# Mutating a nanobody against a Mucorales YCII-related domain-containing protein

Target, a YCII-related domain-containing protein from Mucorales (possibly one domain of it): MNALRSIQLLNRYQSRVYSTQGKNLFLVIVHDYKDKDALQRRLNAREKHLERAKQSLHSGVIQSGGPLLDSHEGGKMVGSALVVQASSEAEVHQLIKDDPYIEGKVWEKWEIYPYKLALKADKA

Starting nanobody, numbered sequentially along the chain: QVQLVESGGGLVQAEGSLRLSCLVSGDILADYLLGWYRQAPGKQREFVARIAWGGLTDYADSVRGRFTISKDNSKKTLYLQMGSLQPEDTAVYYCRLDTLDTYWGQGTQVTVSS

Predicted complex (target, then binder):
Amino acid sequence: MNALRSIQLLNRYQSRVYSTQGKNLFLVIVHDYKDKDALQRRLNAREKHLERAKQSLHSGVIQSGGPLLDSHEGGKMVGSALVVQASSEAEVHQLIKDDPYIEGKVWEKWEIYPYKLALKADKA
Amino acid sequence: QVQLVESGGGLVQAEGSLRLSCLVSGDILADYLLGWYRQAPGKQREFVARIAWGGLTDYADSVRGRFTISKDNSKKTLYLQMGSLQPEDTAVYYCRLDTLDTYWGQGTQVTVSS
């Protein structure tokens, strides 16, 4: 029994697998750094970020997401909005902190809101 | 699905100019990068230029000041304006789209004669 628990704990830490257990949703609003170099840092870290996002989308940890823009006409990316499935707000904080955009100094701060889906468009 | 089709390659004299086009078809998500890469015979494919959603551009040092990347969203077309061409710019030029997945065009040959 202890060996099985140790293997499960080790797998979690080594793989940084985020569970969708508990099935709670959170809306996360992320704000980018606003300095003139922030967009270039976003580009520099983008490949690692999107690879992680693809894995998270496949696992269901991220339900949807995309950049926030300062306008629709030629707008600059100023942040991100994500719908995340996690067991707790603490897990959402850790998910954000582990993102390549934190190490890359792209994401500066974020807000987390407990969330439930009530309406969904029929165009699926 | 997503498809990329390059055009505009050809034979040009040194110091000449060409404009490459890449028609992007299909639905693409936001937060994309569109770009140009090139591959000379016997060499690895290398980055030339890219343009992000929202217009931020980046260039390889070897082409900065000579090449200009741009896009026309209404025509779903990516452009590369190449000026002051040199024989070392001879390569197959590829259009690339990066979203969650990576897409490549078939390539268009650019040959710069001395």

All structures and binding effects described here were computed, not measured.

Step 1. Next to the starting design, the L33→I + D98→W + T99→I variant was predicted to bind worse. Binder L33 in CDR1 had rested on target L43 and R46, and binder D98 in CDR3 had shared a backbone hydrogen bond with that arginine. The variant could not be placed reliably. A bulky tryptophan may have crowded the site, although its effect was not isolated.

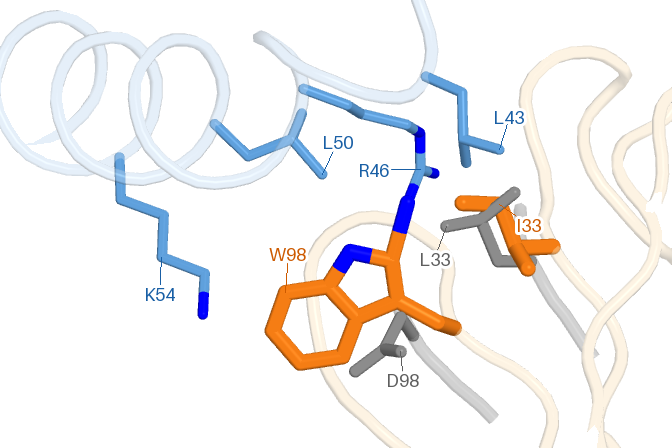
L33→I and D98→W near target L43, R46, L50 and K54, with old side chains gray, new ones orange and target residues blue. Here and below, any dashes link polar atoms that lie close in one sampled model; only those that persist from model to model count as bonds in the text.

Step 2. D31→V + Y32→H + D98→N made the modelled binder less potent than the baseline. Binder D31 had formed salt bridges with target R42 and R46 and lain against P67 and M77. No dependable complex emerged. Valine cannot pair with arginine, and removing two acids near these positive charges plausibly contributed.

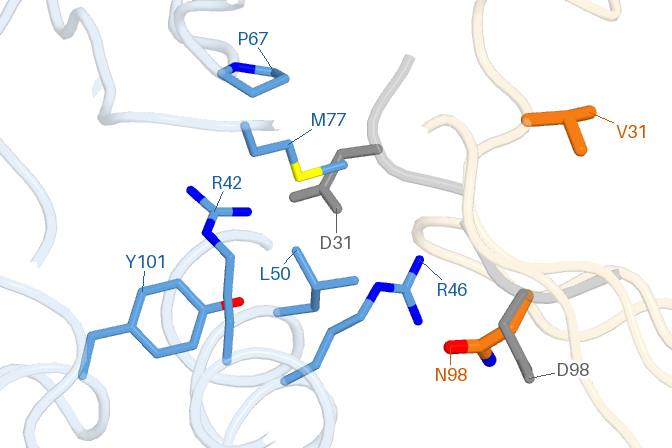
D31→V and D98→N overlaid on the earlier pose, near target R42, R46, P67 and M77.

Step 3. With L33→V + G54→E, predicted affinity increased. The shorter binder V33 kept target R46 but lost L43, which binder R50 picked up. In CDR2, E54 reached target L39, whereas the glycine had only grazed target G74 and G75. The added packing may explain the gain. Both mutations entered the baseline.

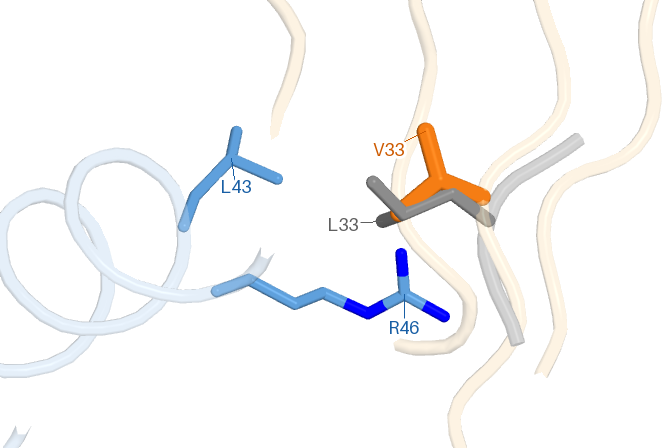
L33→V beside target L43 and R46.

Step 4. The computed verdict on D98→S was a gain. Serine kept the backbone hydrogen bond to target R46 and added another hydrogen bond to it, suggesting that a small hydroxyl suited this spot. Binder V33 also reached target L43, and binder R96 formed a salt bridge with target E47. The mutation was carried forward.

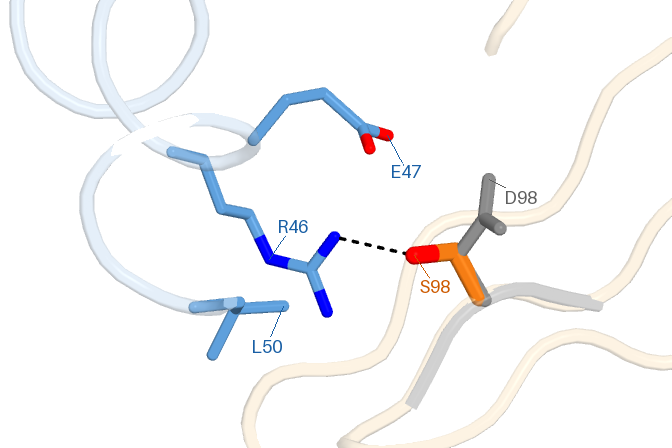
D98→S with target R46, E47 and L50.

Step 5. Compared with the baseline, W53→V + T99→G + T102→K was predicted to bind far worse. Binder W53 had covered target L69 and M77, T99 had hardly touched the target, and T102 had no steady partner. The variant's position was uncertain, so the loss could not be assigned to the missing aromatic ring.

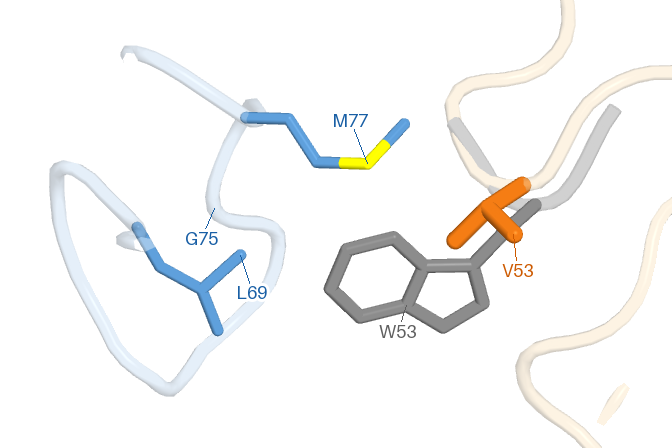
W53→V overlaid on the earlier pose, near target L69, G75 and M77.

Step 6. T102→K alone rendered the binder far less potent in the prediction, with no trustworthy binding mode. The threonine had no stable contact to lose, leaving the result unexplained. This mutation could nevertheless have been enough to cause the loss in step 5.

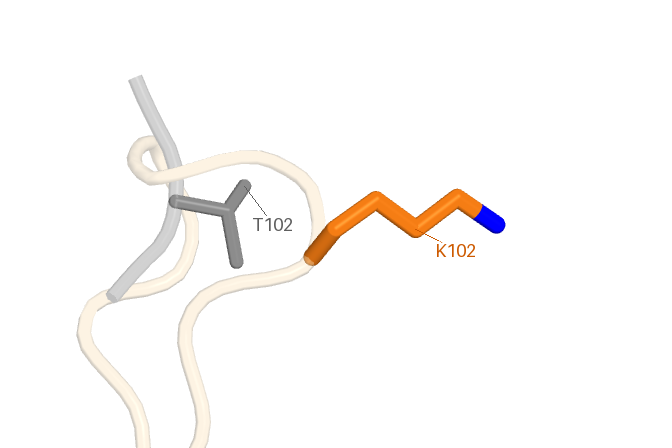
T102→K overlaid on the earlier pose, with no target residue close enough to draw.

Step 7. With T57→D + D58→P + S98→R, expected affinity fell sharply. Binder T57 and D58 had lightly brushed the target helix around Q40, while binder S98 had hydrogen-bonded to target R46. No clear arrangement was found. An arginine beside R46 could be repelled, and proline could distort the binder backbone.

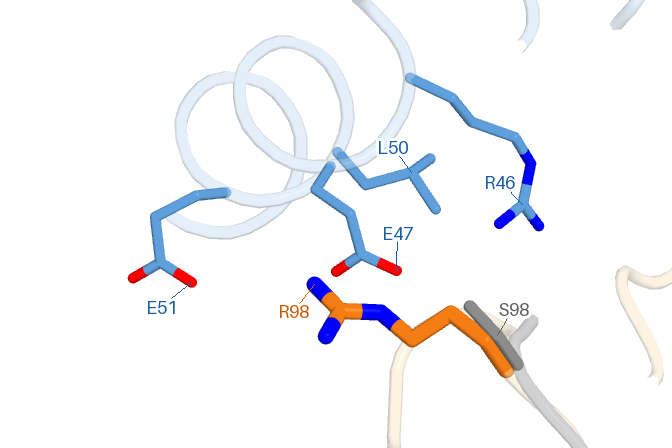
S98→R overlaid on the earlier pose, near target R46, E47, L50 and E51.

Step 8. For V33→P + L56→M + T99→P, the predicted verdict was a large loss. Binder V33 had sat against target L43 and R46, and binder L56 against target L39, Q40 and L43. The variant did not settle convincingly on the target. Proline restricts the backbone and lacks an amide hydrogen, so the binding loops may have been reshaped.

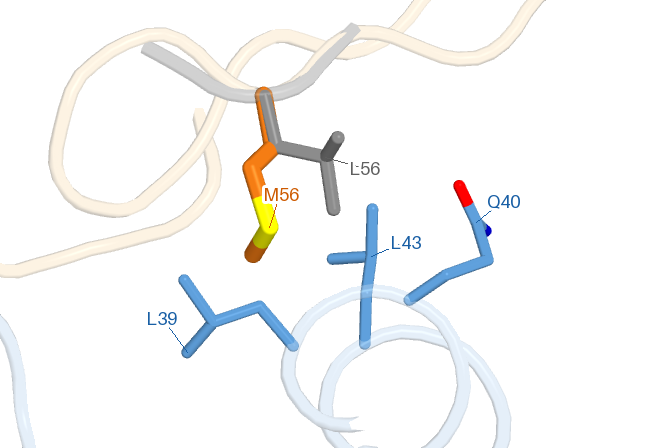
L56→M overlaid on the earlier pose, near target L39, Q40 and L43.

Step 9. Next to the baseline, the Y32→N + T99→S + L100→S variant was modelled as binding far worse. Binder positions 32 and 99 were marginal contacts before and after. The clearest change was at binder L100, whose packing against target K54 and L57 dwindled to a graze with serine. Losing that nonpolar surface was a likely contributor.

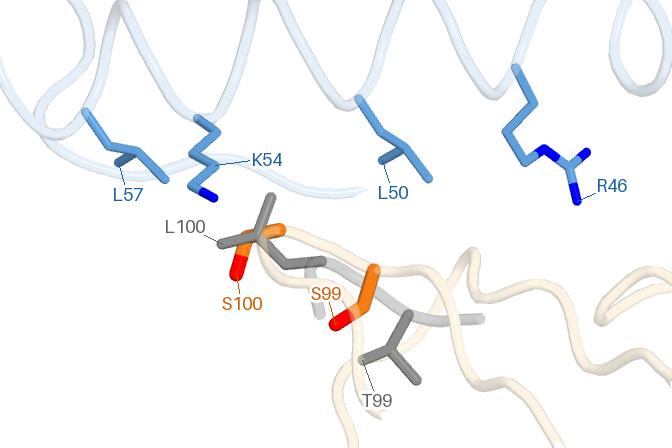
L100→S and T99→S with target R46, L50, K54 and L57.

Step 10. V33→W + S98→R + L100→G left the binder with far lower predicted potency and no well-defined position. The mutations put a large ring where valine had met target L43 and R46, brought a positive charge near R46, and removed the side chain lying on target K54 and L57. Any of these could have hurt.

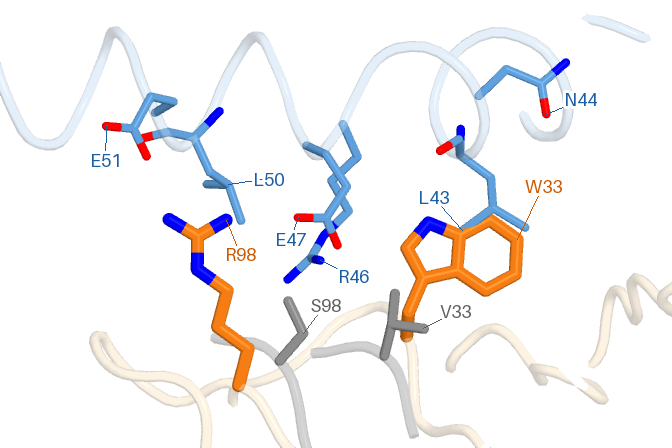
S98→R and V33→W overlaid on the earlier pose, near target L43, R46, E47 and L50.

Step 11. With T99→G, predicted affinity stayed about the same. Threonine had skimmed target R46 and L50, and glycine still skimmed L50, so the side chain seemed dispensable. Binder D31 lost its contacts with target R42 and M77, and binder V33 its packing on target R46, at no evident cost. The baseline kept T99.

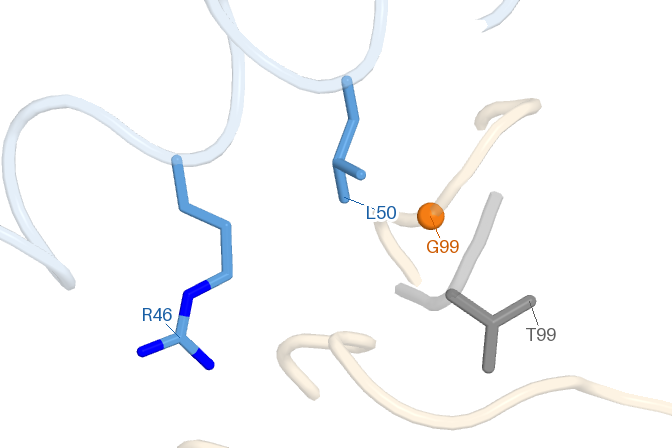
T99→G beside target R46 and L50.

Step 12. The computed verdict on V33→L was a loss. Leucine retained target L43 and R46 and extended to E47, but binder D31 lost its salt bridge to target R42. That bridge had also vanished harmlessly in step 11, so the contacts did not fully explain the result.

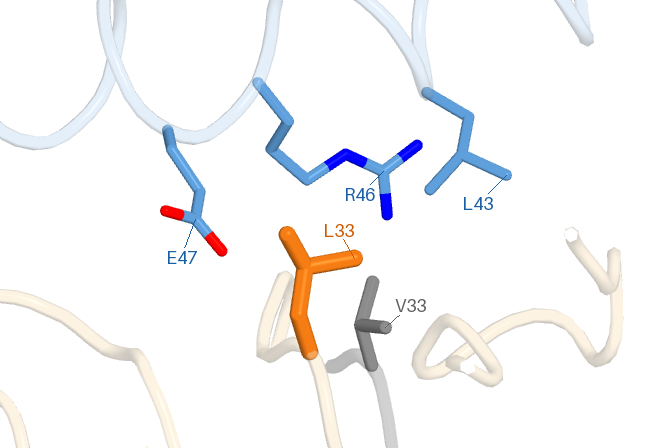
V33→L with target L43, R46 and E47.

Step 13. Against the baseline, the T99→I variant was predicted to bind far worse. Like threonine, isoleucine made only glancing contact with target R46 and L50, which offered no explanation. Since glycine was tolerated, extra nonpolar bulk seemed a likelier cause than the lost hydroxyl.

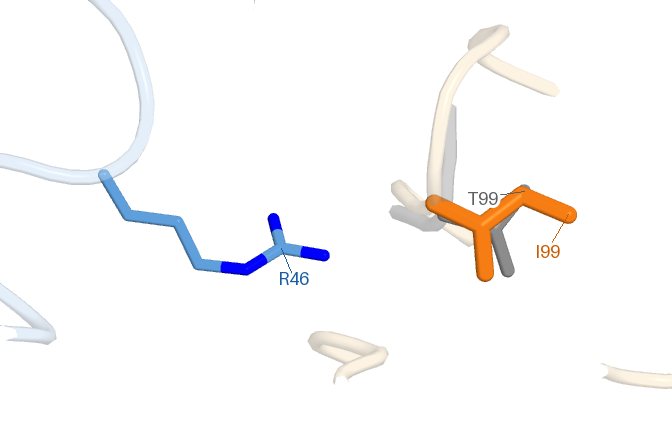
T99→I beside target R46.

Step 14. W53→D + L56→Q + L100→I made the modelled binder more potent than the baseline. Binder Q56 preserved leucine's packing on target L39, Q40 and L43, and the polar residue added a hydrogen bond to Q40. Binder I100 kept target K54 and L57 and gained A53. Binder D53 gave up tryptophan's contacts with target L69 and M77, so the ring was not essential in this combination. No mutation could be credited alone, and all three were kept.

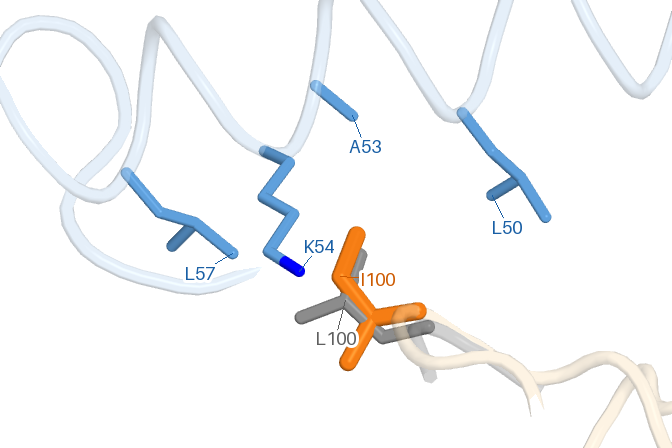
L100→I with target L50, A53, K54 and L57.

Step 15. With T102→K on this baseline, expected affinity stayed roughly level. Lysine turned an idle position into a salt bridge with target E47. Binder Y32 and E54 gained bonds to target R46 while binder D31 and S98 lost hydrogen bonds to it, and binder D53 reached target M77. These changes may have cancelled out, in contrast to the large loss in step 6. The mutation was not kept.

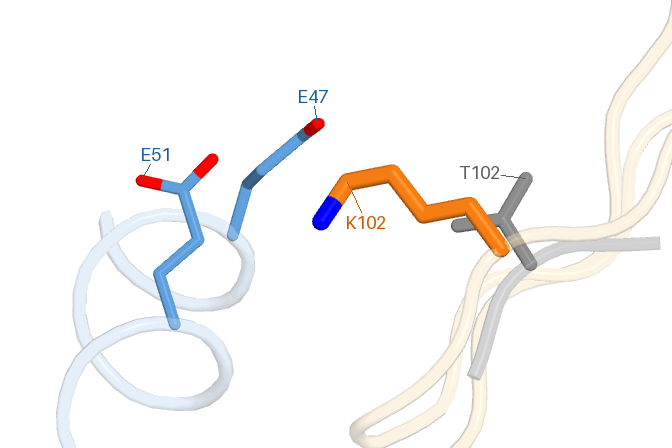
T102→K with target E47 and E51.

Step 16. For V33→L on this baseline, the predicted verdict was a gain. Leucine kept target R46 and traded L43 for E47. Around target R46, binder Y32 gained a backbone hydrogen bond and D31 gained packing, while the hydrogen bonds from binder D31 and S98 disappeared. Binder D53 met target M77. The reversal from step 12 suggested that the step 14 mutations had changed how leucine fitted. It was kept, restoring the starting residue.

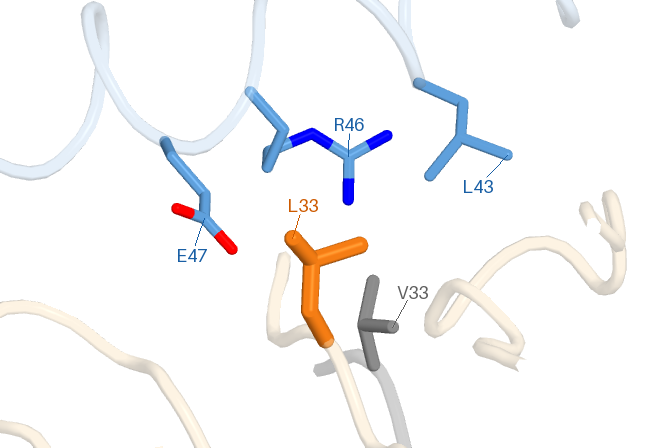
V33→L beside target L43, R46 and E47.

The step 16 design was the best overall, with a confidently modelled interface and far better predicted binding than the start. It carried W53→D + G54→E + L56→Q + D98→S + L100→I.

Final sequence: QVQLVESGGGLVQAEGSLRLSCLVSGDILADYLLGWYRQAPGKQREFVARIADEGQTDYADSVRGRFTISKDNSKKTLYLQMGSLQPEDTAVYYCRLSTIDTYWGQGTQVTVSS

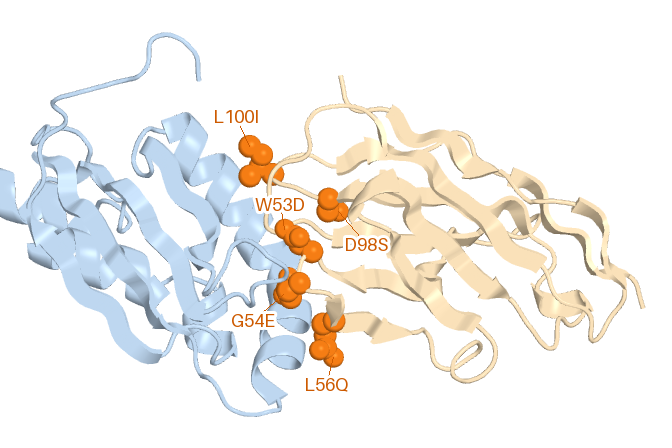
The final complex, with the target pale blue, the binder pale orange and side chains that differ from the start as orange spheres.

The predictions favored a binder that matched the charges along the target's helices: acids at binder 31 and 54 for target R42 and R46, binder R96 for target E47, and binder D101 for target K54. They also favored aliphatic packing from binder 100 near target A53 and K54, and from valine or leucine at binder 33 against target R46, the better choice depending on the surrounding sequence. Glutamine at binder 56 combined packing with a hydrogen bond to target Q40. Serine was preferred to aspartate at binder 98, although its hydrogen bonds did not persist in the final model.

The predictions disfavored isoleucine at binder 99, and combinations that removed D31, put a large residue at 98, shrank 100 or introduced prolines. Lysine at binder 102 was neutral at best and, like leucine at 33, had to be judged afresh once the baseline changed.